User: A tyrosine sits on a helix of this target, right beside a pair of aspartates. The protein is a response regulatory domain-containing protein from Methylobacterium.

Target sequence: MTDARPPLAGLHVLLVEDDYVVAMELERWLRAAGARVIGPAARVEQALGLIGPRVPDAAVLDINLDVGLGGTVYPLADRLDALGVPYLFVTGDVRVARLPGYGAKPRIEKPVQEAELVAGLRRLLAAATVP

Starting minibinder: MSEIERLERLLEDYVEDLPRSYDDPRFKAIYGGPDTPEERRRDSERKIRRARRWADRRAARIRARQ

How do they meet?

Reply: Every structure and outcome here is a prediction, with no measurement behind it. That tyrosine, the target's Tyr20, lies against binder Ser21, Asp24, Phe27 and Tyr31. The binder's first helix runs past target Asp19, Val21 and Trp29, while its third covers Glu109 through Pro111. Each design is compared with the working design, the best so far.

User: What does Arg61Met do to the binder?

Reply: It is predicted to be strongly damaging. Arg61, on the third helix, forms a salt bridge with target Glu109. Uncharged methionine cannot replace that bond, and no reliable binding pose emerges.

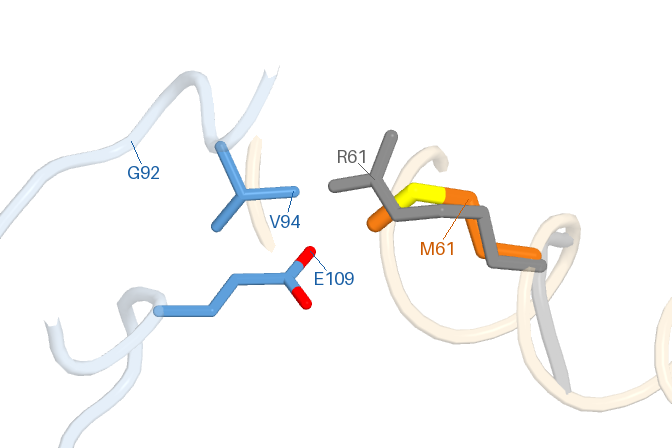
Arg61Met laid onto the earlier pose near target Val94 and Glu109, with the old side chain gray, the new one orange and target residues blue. In every panel, a dashed line is a polar contact in that particular model; the text goes by what most predictions agree on, which may be fewer bonds.

User: And Leu7Ile+Arg58Leu?

Reply: The pair is predicted to be severely damaging. Ile7 loses leucine's contact with target Pro111. Leu58 rests on Pro111 and Gln113, but gives up arginine's backbone hydrogen bonds and its salt bridges to target Glu109 and Glu116. The pose shifts, and binder Tyr14 loses its hydrogen bond to target Asp19. The mutations' separate shares are unknown.

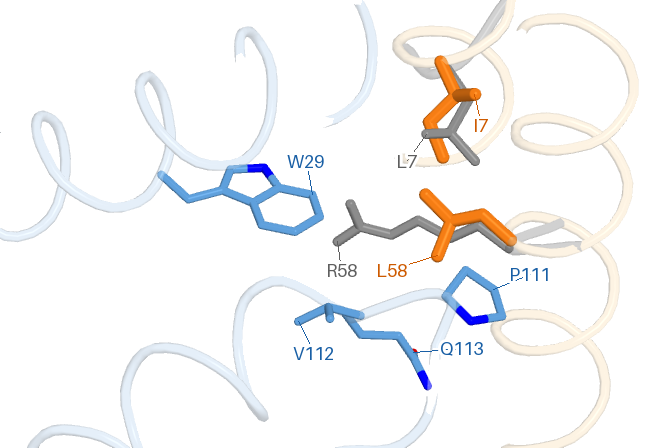
Leu7Ile+Arg58Leu near target Trp29, Pro111 and Gln113, with the old binder laid onto the new pose.

User: What about Trp54Tyr?

Reply: Heavy damage is predicted. Trp54, on the third helix, lies against target Gly92 and Lys110, and with tyrosine the binder finds no dependable placement. Glycine leaves a surface that tryptophan's broader rings probably cover better.

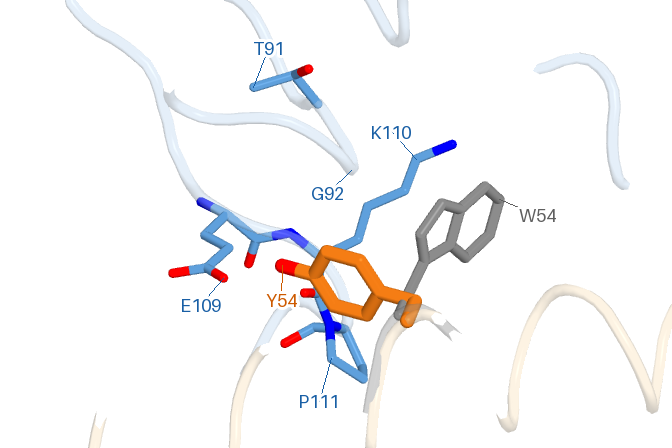
Trp54Tyr laid onto the earlier pose near target Gly92 and Lys110.

User: How does Asp17Phe+Ser21Met fare?

Reply: This design is predicted to be very damaging. In the first helix, Asp17 touches target Val21 and Ser21 touches target Tyr20. With both enlarged, the pose becomes uncertain. Crowding is plausible, though it cannot be pinned on either one.

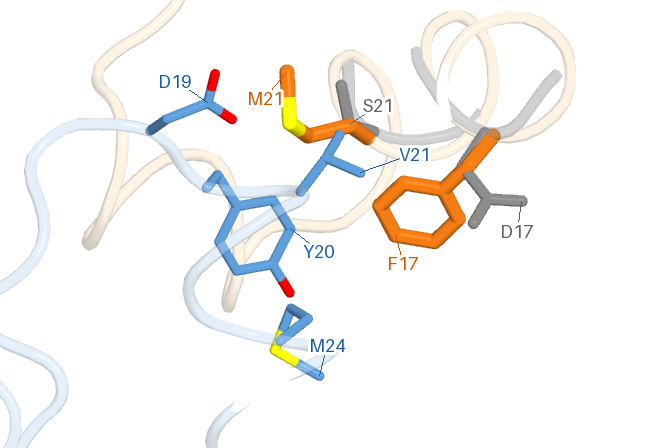
Asp17Phe+Ser21Met laid onto the earlier pose near target Tyr20 and Val21.

User: And Asp17Ile+Leu18Met?

Reply: Together they are predicted to be strongly damaging. Both original residues rest against target Val21. Although hydrophobic replacements might seem to suit a valine, no convincing complex forms, and the old contacts do not explain why.

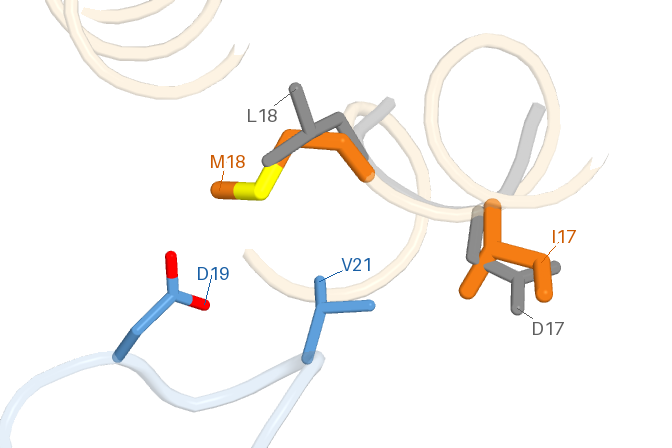
Asp17Ile+Leu18Met laid onto the earlier pose near target Asp19 and Val21.

User: What happens with Arg61Thr?

Reply: The predicted effect is severely damaging. Threonine is short and neutral, so it cannot reproduce the salt bridge to target Glu109, and the pose is again unreliable.

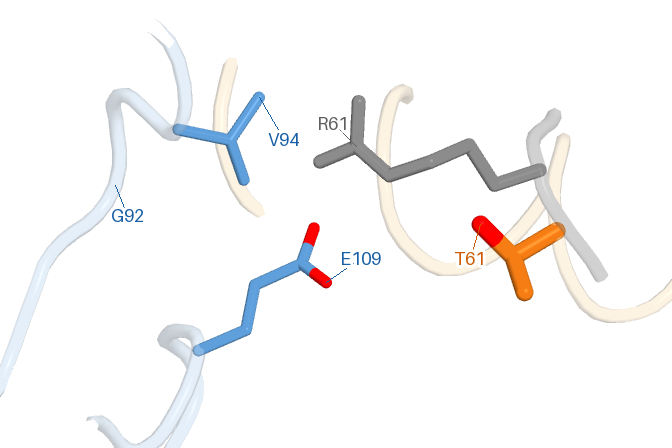
Arg61Thr near target Gly92, Val94 and Glu109.

User: What about Arg58Ile?

Reply: It is predicted to be highly damaging. Isoleucine touches target Glu109 and Pro111, but arginine's hydrogen bonds to their backbones vanish, along with its salt bridges to Glu109 and Glu116. In this design, nonpolar contact apparently does not repay that loss.

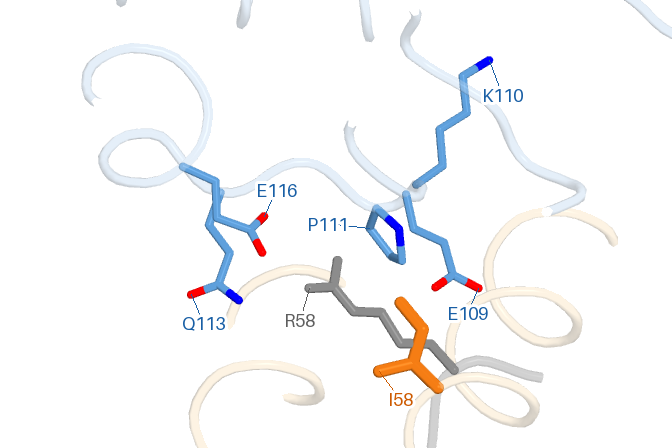
Arg58Ile near target Glu109, Pro111 and Glu116.

User: What does Tyr14Asn do?

Reply: Severe damage is predicted. Tyr14, on the first helix, hydrogen-bonds to target Asp19 and packs against it, Val21 and Val22. Asparagine is polar but probably too short to do the same, and no clear pose results.

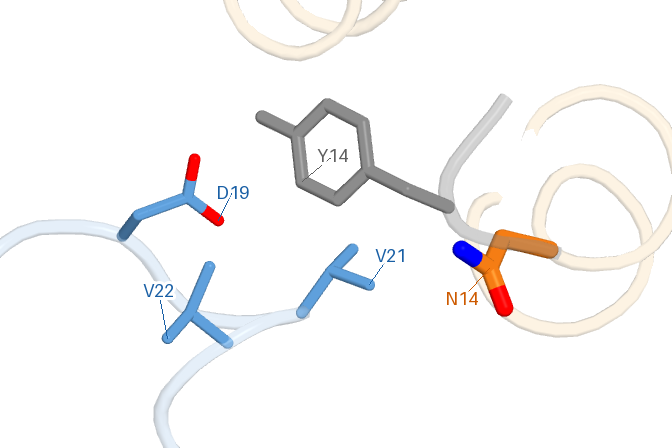
Tyr14Asn laid onto the earlier pose near target Asp19, Val21 and Val22.

User: And Tyr14Phe?

Reply: This too is predicted to be strongly damaging. Phenylalanine keeps the ring and lacks only the hydroxyl, yet the binder has no trustworthy placement. That suggests the hydrogen bond to target Asp19 matters greatly.

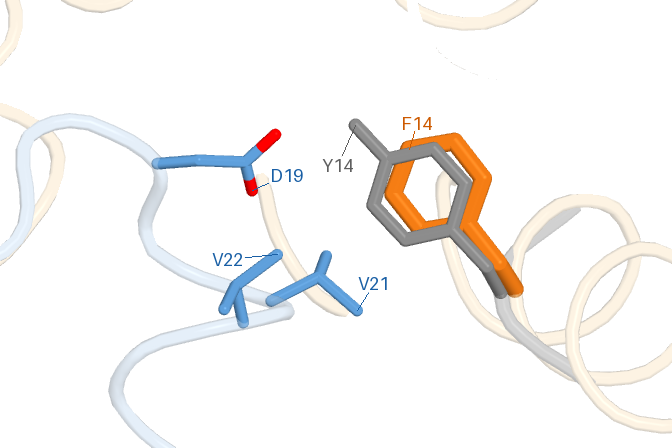
Tyr14Phe laid onto the earlier pose near target Asp19, Val21 and Val22.

User: How about Arg61Glu?

Reply: The mutation is predicted to be severely damaging. It puts a negative charge where arginine pairs with target Glu109, and the pose is left unresolved. Methionine, threonine and glutamate all lack the positive charge, the likely common cause.

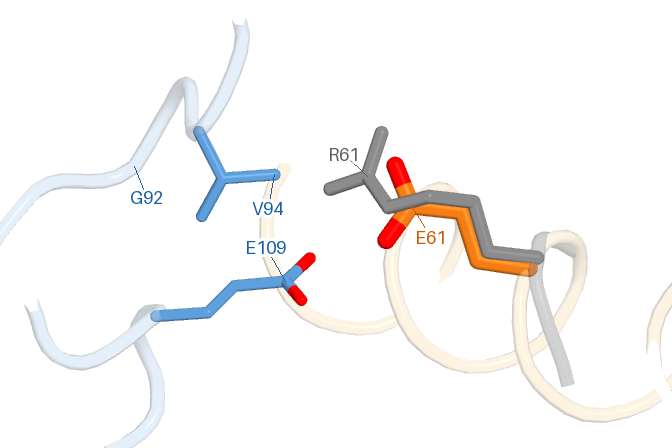
Arg61Glu laid onto the earlier pose near target Val94 and Glu109.

User: What comes of Asp24His?

Reply: It is predicted to be damaging. From the loop after the first helix, histidine touches and hydrogen-bonds to target Tyr20, just as aspartate does. The contacts leave the decline unexplained, and the starting sequence remains the working design.

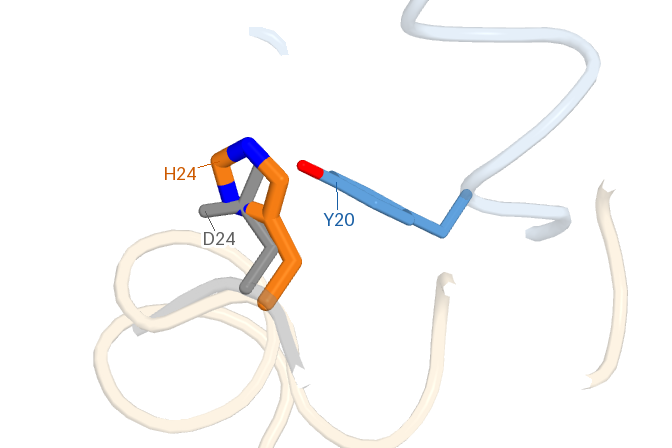
Asp24His beside target Tyr20.

User: And Leu10Arg?

Reply: This one is predicted to be advantageous and enters the working design. Leu10, on the first helix, lies against target Trp29 and Gln113. Arginine keeps the Trp29 contact while adding a salt bridge to target Glu25 and a hydrogen bond to the Val112 backbone. These seem to outweigh the loss of binder Arg6's hydrogen bond to Gln113.

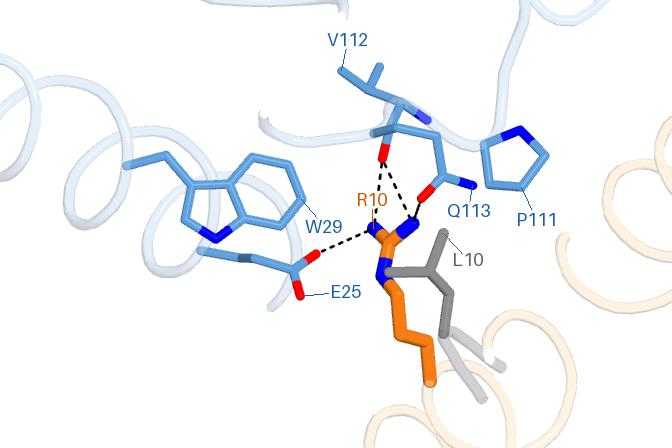
Leu10Arg near target Glu25, Trp29, Val112 and Gln113.

User: What about Ser21Ala+Arg58Glu?

Reply: The combination is predicted to be damaging. Ala21 only grazes target Tyr20 and Val21. Glu58 touches target Pro111 but loses arginine's hydrogen bonds and salt bridges, and brings a negative charge near Glu109 and Glu116. Binder Arg10 also leaves target Trp29. Either mutation could be responsible.

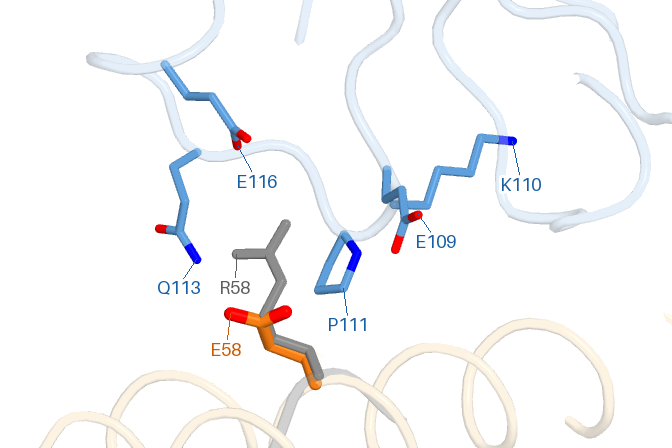
Arg58Glu near target Glu109, Pro111 and Glu116.

User: How does Ala51Tyr fare?

Reply: The prediction is advantageous, so it joins Leu10Arg in the working design. Ala51, on the third helix, makes no lasting target contact. Tyrosine reaches target Pro111, which binder Trp54 now touches too, although Tyr14 loses target Val22. Aromatic rings pack well against proline, a likely source of the gain.

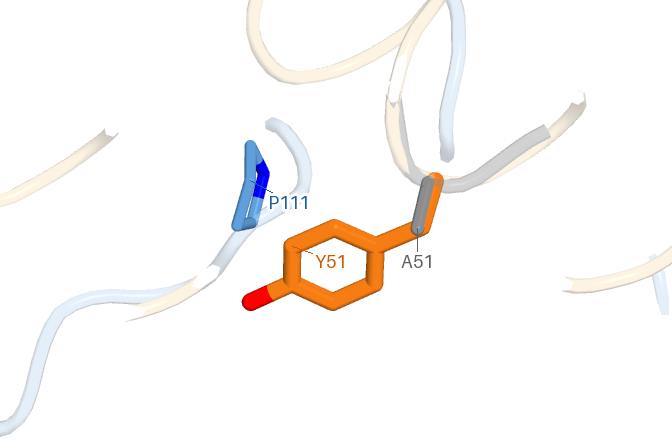
Ala51Tyr beside target Pro111.

User: And Pro19Glu+Arg58Pro?

Reply: The pair is predicted to be advantageous, and both are carried forward. Binder position 19 has no stable target contact before or after. Pro58 merely brushes target Glu109 and Pro111, giving up arginine's polar bonds, and Leu7 leaves Pro111. Meanwhile binder Arg26 gains contact with target Tyr20, Trp54 with Val22, and Arg57 with Val94.

Removing a proline from the first helix and adding one to the third may reseat the binder, but neither mutation can be credited alone. Arg58 is evidently replaceable in this setting.

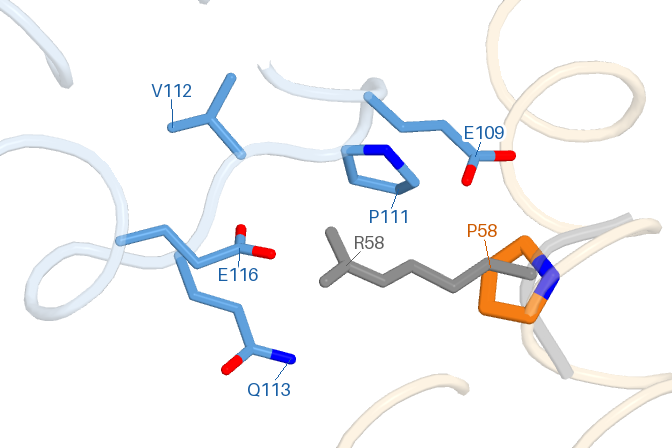
Arg58Pro near target Glu109, Pro111 and Glu116.

User: What does Arg10Ala do?

Reply: It is predicted to be damaging. Alanine loses the salt bridge to target Glu25 and the hydrogen bond to the Val112 backbone, and binder Ile30 slips off target Pro40. Arginine outperforms both leucine and alanine here, probably through its long polar reach.

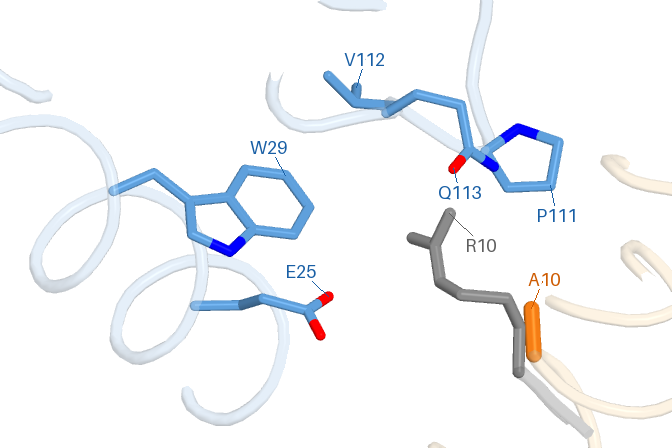
Arg10Ala near target Glu25, Trp29 and Val112.

User: What about Tyr14Lys?

Reply: A strongly damaging effect is predicted. Lysine could in principle pair with target Asp19, but it lacks the ring that rests on Asp19 and Val21, and no credible pose appears. Taken with asparagine and phenylalanine, this suggests the position needs ring and hydroxyl together.

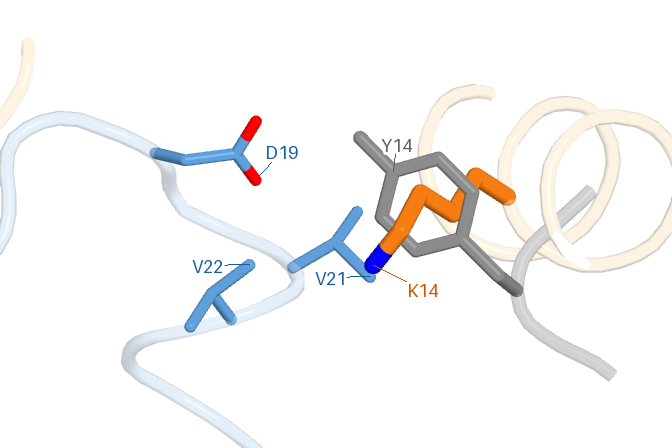
Tyr14Lys laid onto the earlier pose near target Asp19, Val21 and Val22.

User: And Asp17Asn?

Reply: It is predicted to be tolerated, with essentially no change, so the working design keeps aspartate. Asparagine is similar in size and touches target Val21 as before, suggesting the charge matters little.

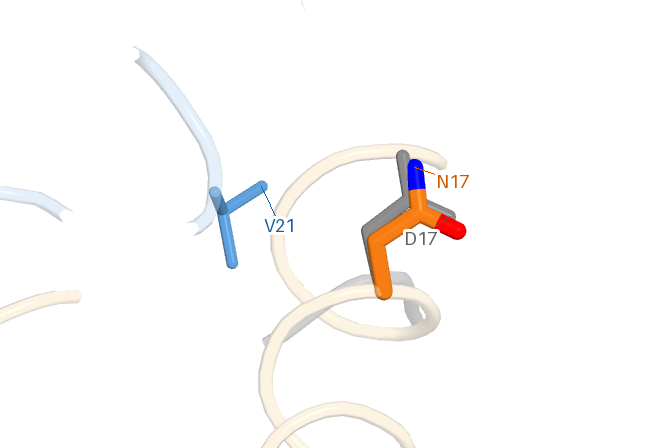
Asp17Asn beside target Val21.

User: Which design is best overall?

Reply: The one carrying Leu10Arg+Pro19Glu+Ala51Tyr+Arg58Pro, predicted to be far better than the start, with a confidently modelled interface.

Its sequence: MSEIERLERRLEDYVEDLERSYDDPRFKAIYGGPDTPEERRRDSERKIRRYRRWADRPAARIRARQ

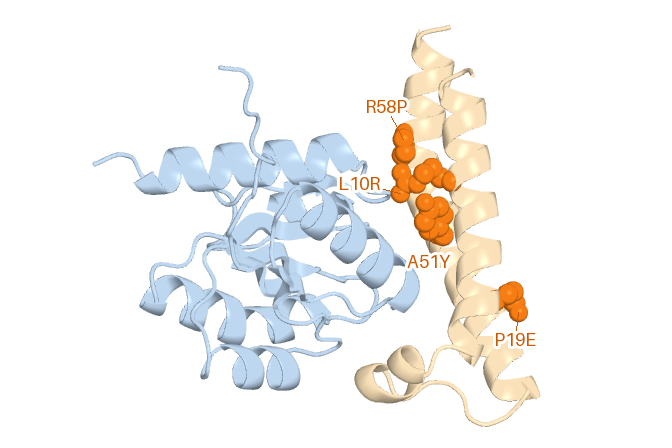
The final complex, with the target pale blue, the binder pale orange and side chains that differ from the start as orange spheres.

User: So what does this target want from a binder?

Reply: The predictions favor positive charges facing its acidic residues: binder Arg10 at target Glu25, and Arg61 at Glu109. They also favor well-placed aromatics: binder Tyr14 hydrogen-bonding to target Asp19, Trp54 spanning Gly92, Lys110 and Pro111, and Tyr51 against Pro111.

Around target Tyr20 and Val21, they favor keeping aspartate or asparagine at binder position 17, along with Leu18, Ser21 and Asp24, although 18 and 21 are only changed in pairs. Binder Phe27 and Tyr31 also cover target Tyr20, but are never varied.

They argue against removing the charge at binder position 10 or 61, replacing Tyr14, shrinking Trp54, putting histidine at 24, or adding hydrophobic pairs at 17 with 18 or 21. Position 58 depends on context: isoleucine alone is strongly damaging, while proline is favored together with Pro19Glu in a design already carrying Arg10 and Tyr51.